Engineer: The binder covers a largely helical surface, with some adjoining loops, on a STAS domain-containing protein from Streptomyces.

The target sequence is: MSCAPGDDRVRVTLRGELDLVSGNRLRGRLSEALAASASGLDLHLSGLSFCDCAGLSVLMELRRRALSASKTVVIQDPSPAIDRLLHLIGAQDLFSPSCSRPSQMHAAV

The starting nanobody, numbered sequentially rather than by an antibody scheme, is: QLQLVESGGGLVQAGGSMRLSCAASRNIIDYLAGWHRQAPGKQRELVAKILFDEPFYADSVKGRFTISRDNTKNTVYLQMNSLKVEDTAVYYCAALDLSDEKTYWGQGTQVTVSS

In silico complex, binder last:
């Protein structure tokens, strides 16, 4: 489910590991997918077995670029790896269908 | 071990501005860095945090406070504008290592906003 309007979204499936090396290889293709979309990206990450800080930075950069173009990035199928990182930083809604509102904050400690 | 040292606190009149600094003993670019505060008789609360270039703010400070960092100096900043008496608190720098989930805290710096 997505809260973004219409059918003008591009579906992206990531599998395996998202880290510094794979993130750098994917950056161009993610940018192309975002540009091809009218309203944003739907990420399917259930096959993502590993994500570290470098991997998270790729997704956060992608989200920032999407928002500057009036688009959204939504995780439709999360993985435990991404959920753990988003929970640690207290931003579980960062990629949510609620239109990426940044109003939720809680202590990381 | 990571050490954090806050500076820049003090006394300021309501409506004024103040900038806090948190100097880290080593590179913290991959840490969730931030500021918490504790007023007398109250629980410590999140003020702002930053991961990479993405800031997050408590609702009570949005539009008035700006978190930033300078990675060449291993320093995190909190610019506080339009200060209110209710902003009076001890402000603590914190950094969370996402790889091992360990949180480091500074000793705190007092900010007092007078009317």
């Amino acid at each position: 489910m997505s809260c973004a309007p219409g059918d003008d979204r591009v579906r992206v499936t990531l599998r395996g590991e998202l880290d510094l090396v794979s993130g750098n290889r994917l950056r161009g293709r993610l940018s192309e997918a975002l540009a091809a979309s009218a309203s944003g990206l739907d990420l399917h990450l259930s096959g993502l077995s590993f994500c570290d800080c470098a991997g998270l930075s790729v997704l956060m950069e992608l989200r920032r670029r999407a928002l500057s173009a009036s688009k959204t990035v939504v995780i439709q199928d999360p993985s435990p790896a991404i959920d753990r990182l988003l929970h640690l930083i207290g931003a579980q809604d960062l990629f949510s269908p609620s239109c990426s509102r940044p109003s939720q904050m809680h202590a990381a400690v | 071990q990571l050490q954090l040292v806050e500076s820049g606190g003090g006394l300021v009149q309501a409506g004024g501005s103040m900038r806090l600094s948190c100097a880290a003993s080593r590179n913290i670019i991959d840490y969730l860095a931030g500021w918490h505060r504790q007023a007398p008789g109250k629980q410590r609360e999140l003020v702002a945090k930053i991961l990479f270039d993405e800031p997050f703010y408590a609702d009570s400070v949005k539009g008035r406070f700006t978190i930033s960092r300078d990675n060449t100096k291993n320093t995190v900043y909190l610019q506080m504008n339009s200060l209110k008496v209710e902003d009076t608190a001890v402000y603590y720098c914190a950094a969370l290592d996402l790889s091992d989930e360990k949180t480091y805290w500074g000793q705190g710096t007092q900010v007092t906003v007078s009317s």

Analyst: That surface mixes nonpolar side chains with charged ones. All structures and binding changes here are computed, not measured in the lab.

Engineer: Is the D30→M/S99→N version a better binder than the starting design?

Analyst: Yes, it is predicted to be better and becomes the running best. In CDR1, M30 keeps the aspartate's contact with target C53 and also reaches A54, a plausible fit for a longer, nonpolar side chain. In CDR3, S99 has no steady partner, whereas N99 hydrogen-bonds to the backbone of target C53. Either replacement could supply the gain.

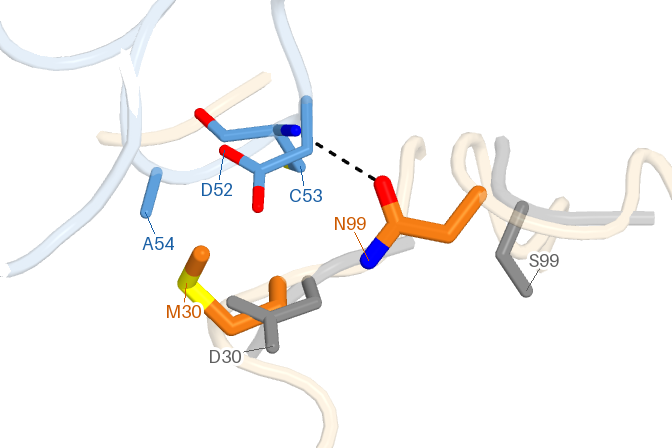
D30→M/S99→N beside target D52, C53 and A54, with old side chains gray, new ones orange and target residues blue. These views use one predicted model apiece and draw its polar contacts as dashes; the description keeps to bonds found in a majority of the models.

Engineer: Does F52→M/F56→R/N99→D make the association less stable?

Analyst: Yes, the modelled association is less stable, so the running best stands. In CDR2, M52 loses the ring's contact with target C53, although R56 gains a hydrogen bond to the target's G90 backbone. D99 keeps its backbone bond but brings a negative charge near target D52. Lost packing or repulsion may contribute, but this step cannot separate them.

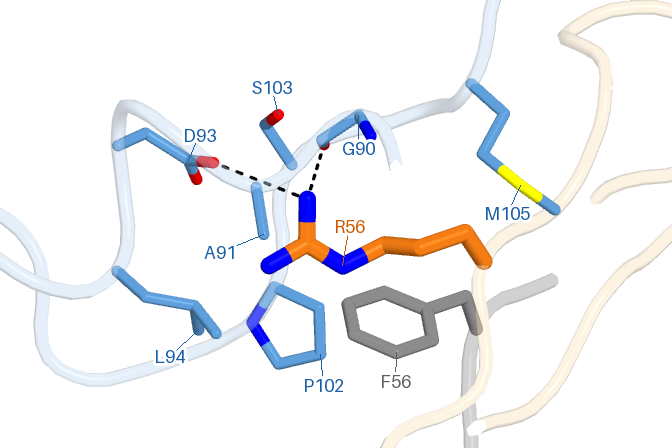
F56→R with target G90, A91, P102 and M105.

Engineer: Does K49→R/L51→V/F56→W impair binding?

Analyst: Yes, predicted binding is severely impaired, and the variant is dropped. In the running best, K49 hydrogen-bonds to the backbone of target I89, L51 lies against target M60 and I89, and F56 meets target A91. The altered CDR2 yields no reliable placement, so there are no new contacts to interpret.

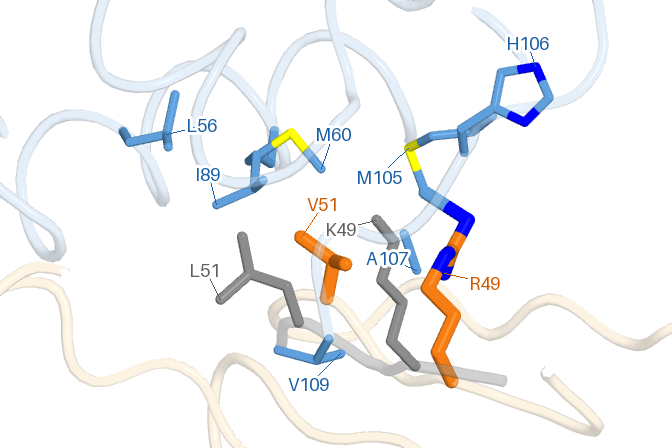
K49→R/L51→V near target L56, M60 and I89.

Engineer: Is K49→W/L51→V/E101→W an improvement over the running best?

Analyst: No, it is a large predicted setback and is discarded. The binding arrangement becomes uncertain. Tryptophan replaces both the lysine that bonds to target I89 and the CDR3 glutamate that forms a salt bridge with target R84, while valine shortens position 51. Any of these could be costly.

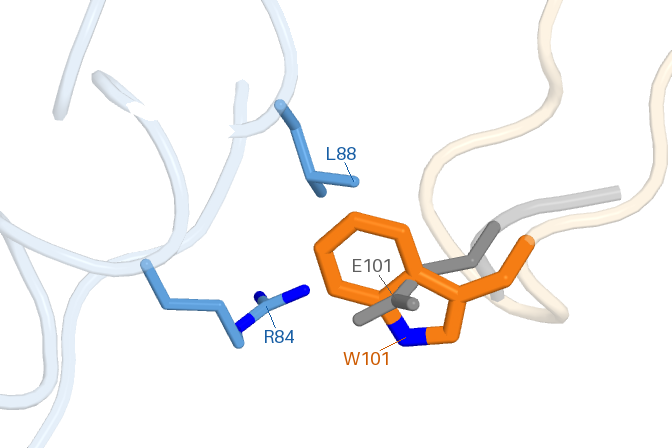
E101→W laid onto the earlier design's pose, beside target R84 and L88.

Engineer: Tell me whether K49→N/F52→W/E101→Y raises, lowers or preserves binding.

Analyst: It lowers predicted binding sharply, leaving no dependable pose, and is not kept. Binder L51 is intact this time, but the lysine's reach and the glutamate's charge are gone again. Tryptophan may also crowd the place where F52 meets target C53, S57 and M60.

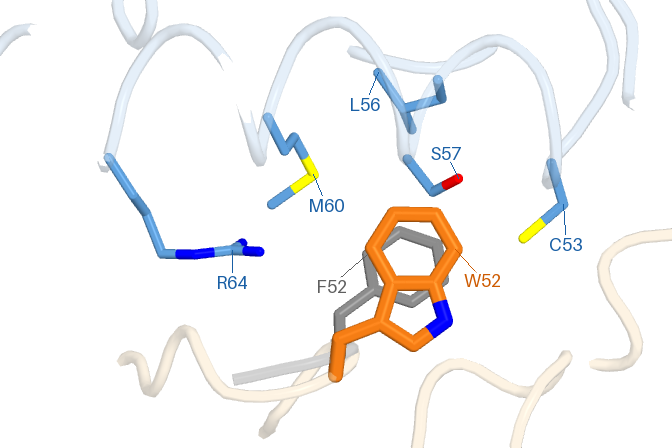
F52→W laid onto the earlier design's pose, near target C53, S57 and M60.

Engineer: Does L96→I/N99→D make a better binder than the running best?

Analyst: No, they are predicted to be on par, so the running best stays. In CDR3, I96 gives up a marginal contact with target L88. D99 retains the bond to the target's C53 backbone despite the like charge of D52 nearby. Aspartate therefore seems tolerable here, which argues against blaming it alone for the earlier loss.

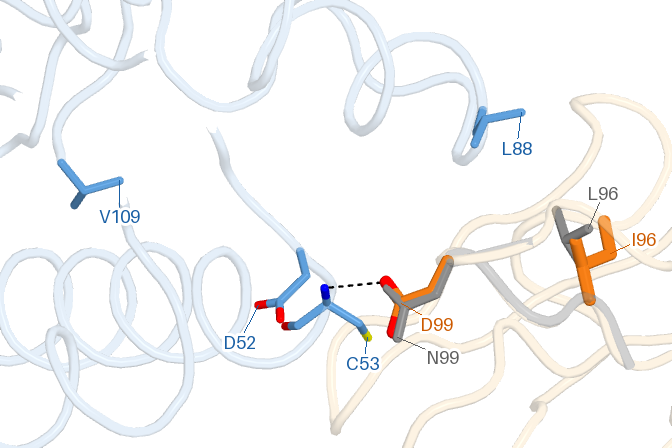
L96→I/N99→D with target D52, C53 and L88.

Engineer: Does D53→G/E101→L destabilize the association?

Analyst: Yes, it is computed to be far less stable, with no trustworthy placement, and the pair is rejected. Binder D53 only grazes target R64, while E101 pairs with target R84 and rests against L88. Leucine cannot form that salt bridge, though glycine might also loosen CDR2.

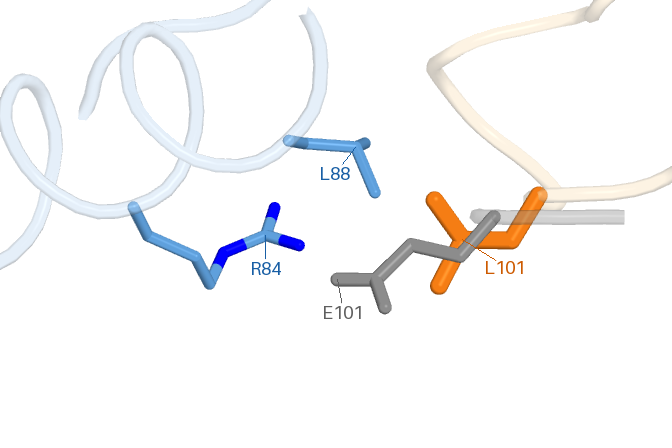
E101→L beside target R84 and L88.

Engineer: Is binding impaired by L51→F/F52→I?

Analyst: No, predicted binding is left intact, though the pair is not adopted. F51 adds target C53 and L56 to the leucine's contacts with M60 and I89. I52 keeps target S57 but loses C53 and M60. A ring at one position may be compensating for its removal from the next.

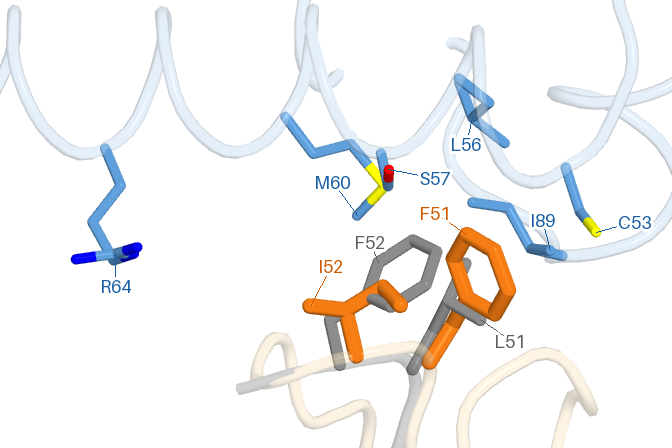
L51→F/F52→I among target C53, L56, S57, M60 and I89.

Engineer: Is I29→A/D53→E/L98→I an improvement?

Analyst: Yes, a predicted improvement, and all three are carried forward. E53, one carbon longer than aspartate, turns a glancing contact with target R64 into packing and a salt bridge. I98 keeps the leucine's contacts with target C53, L88 and I89, without its backbone hydrogen bond to R84. Position 29 has no steady contact either way, and binder F52 gains target L56. The charge pair is a plausible cause, but it is not isolated.

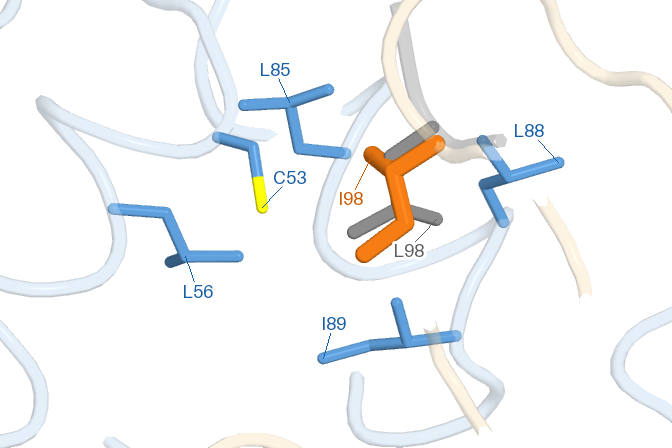
L98→I with target C53, L88 and I89.

Engineer: Does E53→D/E101→Q raise, lower or preserve binding?

Analyst: It lowers expected binding, so both glutamates stay. The shorter D53 loses target R64, and neutral Q101 still lies against target L88 but has no salt bridge with R84. This suggests that reach and charge matter at these arginines, without showing each one's share.

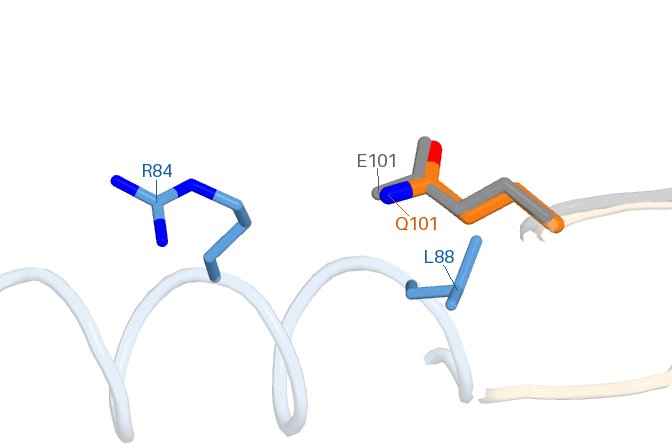
E101→Q beside target R84 and L88.

Engineer: Is the M30→N/Y31→H/I98→L version a better binder?

Analyst: No, it is predicted to be poorer and is set aside. N30 loses target A54, L98 loses target C53, and position 31 has no steady partner before or after. Binder N99 also loses its backbone bond, so the cost may come from a poorer fit around target C53.

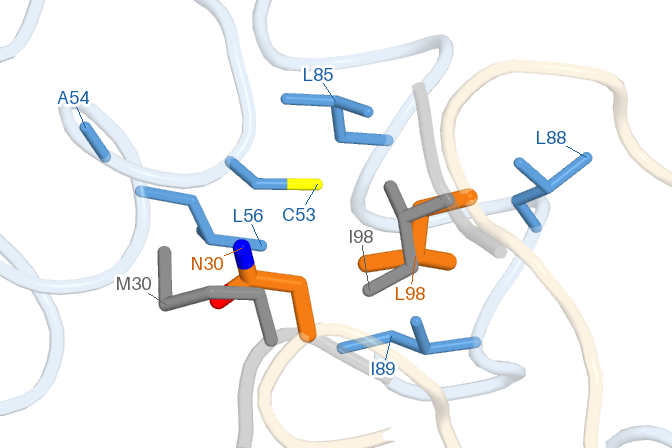
M30→N/I98→L near target C53, A54, L88 and I89.

Engineer: Does Y31→I/N99→S make the association less stable?

Analyst: Yes, modelled stability falls, and the running best holds. I31 gains contact with target C53, but S99 lacks the asparagine's backbone bond and the binder shifts. M30 leaves target C53 and A54, and K49 loses its bond to target I89. The new contact apparently cannot repay those losses.

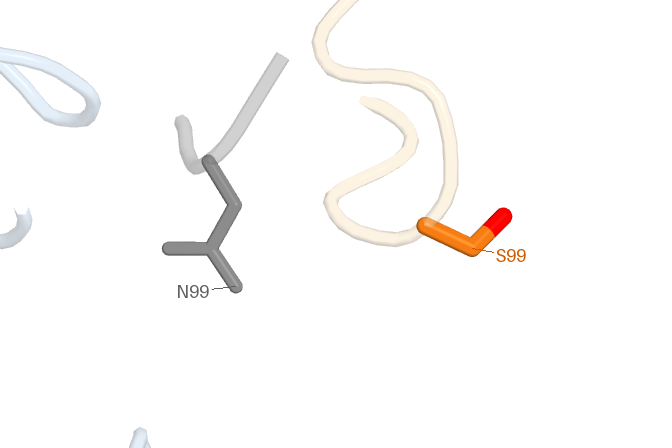
N99→S with the old binder laid onto the new pose and no target residue close enough to draw.

Engineer: Does F56→T/Y57→M/N99→M impair binding?

Analyst: Yes, predicted binding suffers greatly, and none is kept. The small T56 keeps target M105 but loses A91 and L94, while M57 gives up a faint touch on target M105. M99 lies against target D52 and C53, but its side chain cannot donate the hydrogen bond. Binder M30 and L51 also lose target A54 and M60, respectively, suggesting a wider disturbance.

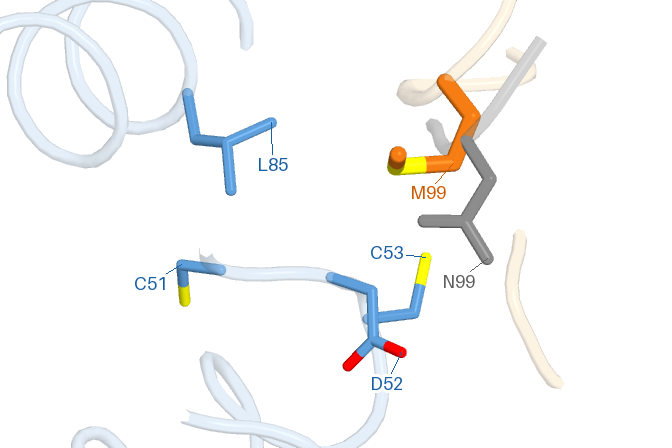
N99→M with target C51, D52, C53 and L85.

Engineer: Does A33→V/D97→N/D100→T improve on the running best?

Analyst: Yes, it improves predicted binding and becomes the running best. None of these positions, 33 in CDR1 and the others in CDR3, steadily touches the target before or after, so contacts do not explain the gain. An effect of loop shape or reduced negative charge is only a conjecture.

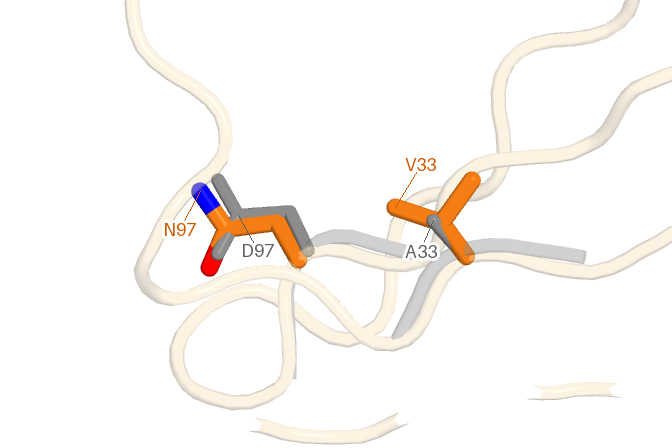
A33→V/D97→N, with no target residue close enough to draw.

Engineer: Tell me whether P55→L/F56→R/N99→S raises, lowers or preserves binding.

Analyst: It lowers computed binding a great deal and is dropped. R56 keeps target A91 and gains a salt bridge with D93, but loses L94. S99 merely brushes target C53, where asparagine makes a hydrogen bond. Position 55 has no steady contact in either form, though removing proline could alter CDR2, and binder F52 loses target L56. The added salt bridge does not rescue this combination.

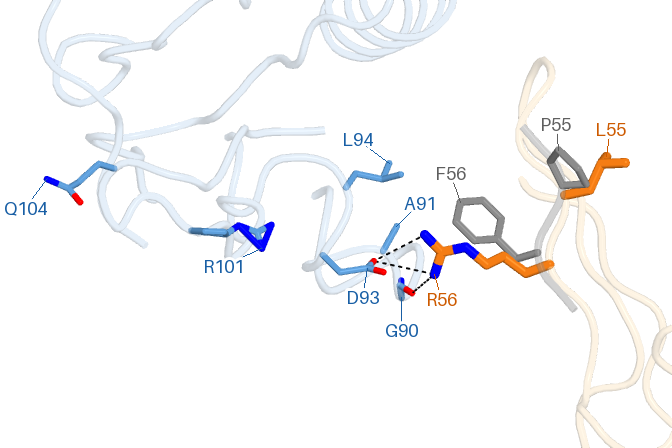
P55→L/F56→R near target A91, D93 and L94.

Engineer: Is M30→D/N97→D/I98→L a better binder than the running best?

Analyst: No, restoring these starting residues gives a poorer predicted binder, so the running best stands. D30 loses target A54. L98 regains the backbone bond to target R84 but loses L88, and position 97 still has no steady partner. Reduced nonpolar packing is a reasonable explanation.

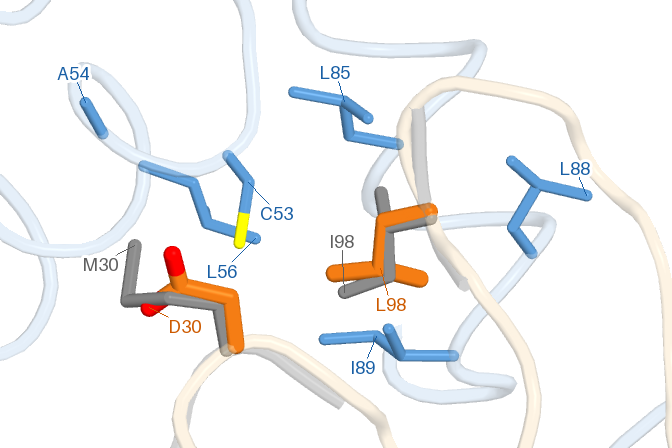
M30→D/I98→L with target C53, A54, L88 and I89.

Engineer: Does L32→V/L96→E make the association less stable?

Analyst: Yes, far less stable in the prediction, with no credible pose, and neither is kept. In the running best, CDR1's L32 rests against target I89 and L96 against target L88. Valine may fall short of that nonpolar patch, and glutamate would bring a charge to it.

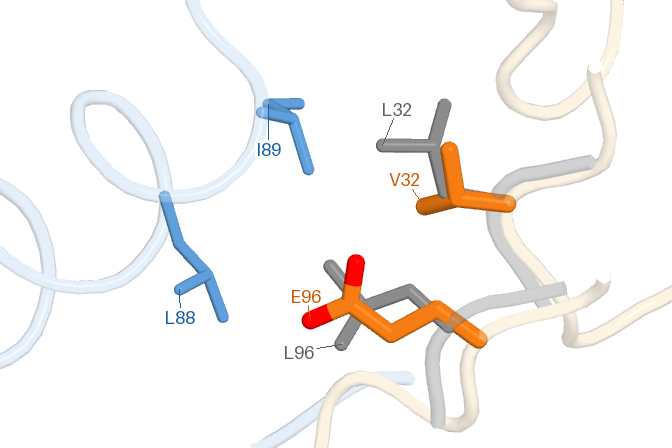
L32→V/L96→E beside target L88 and I89.

Engineer: Which design is best overall?

Analyst: The one carrying I29→A/D30→M/A33→V/D53→E/D97→N/L98→I/S99→N/D100→T. It is predicted to bind far better than the start, with a confidently modelled interface.

Its sequence is: QLQLVESGGGLVQAGGSMRLSCAASRNIAMYLVGWHRQAPGKQRELVAKILFEEPFYADSVKGRFTISRDNTKNTVYLQMNSLKVEDTAVYYCAALNINTEKTYWGQGTQVTVSS

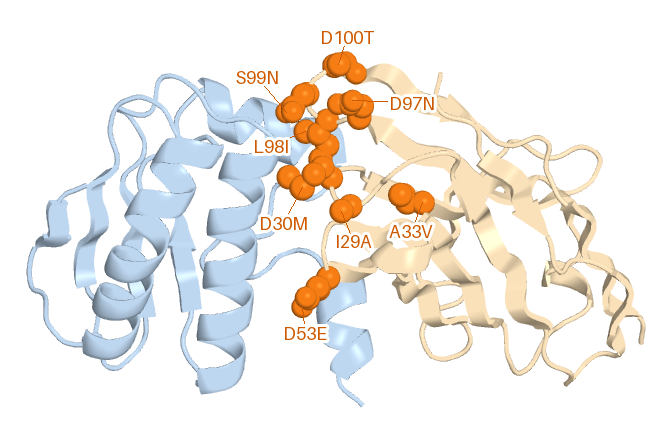
The final complex, with the target pale blue, the binder pale orange and side chains that differ from the start as orange spheres.

Engineer: What does this target want from a binder?

Analyst: The predictions favor nonpolar cover for its helices: binder L32, L96 and I98 over target L88 and I89, binder M30 at target C53 and A54, and binder L51 and F52 around target M60, where the ring can sit at either position. Binder F56 extends that cover to target A91 and L94.

They also favor hydrogen bonds from binder K49 and N99 to the target backbone at I89 and C53, although aspartate appears tolerable at 99. Glutamates suit the target's arginines, with binder E53 meeting R64, E54 meeting R63 and R64, and E101 meeting R84.

They disfavor combinations that replace K49 or F56, remove the charge at 101, shrink 32 or 51 to valine, make 30 polar or 96 charged, or put serine or methionine at 99. Every step combines replacements, so each single-position preference remains an inference.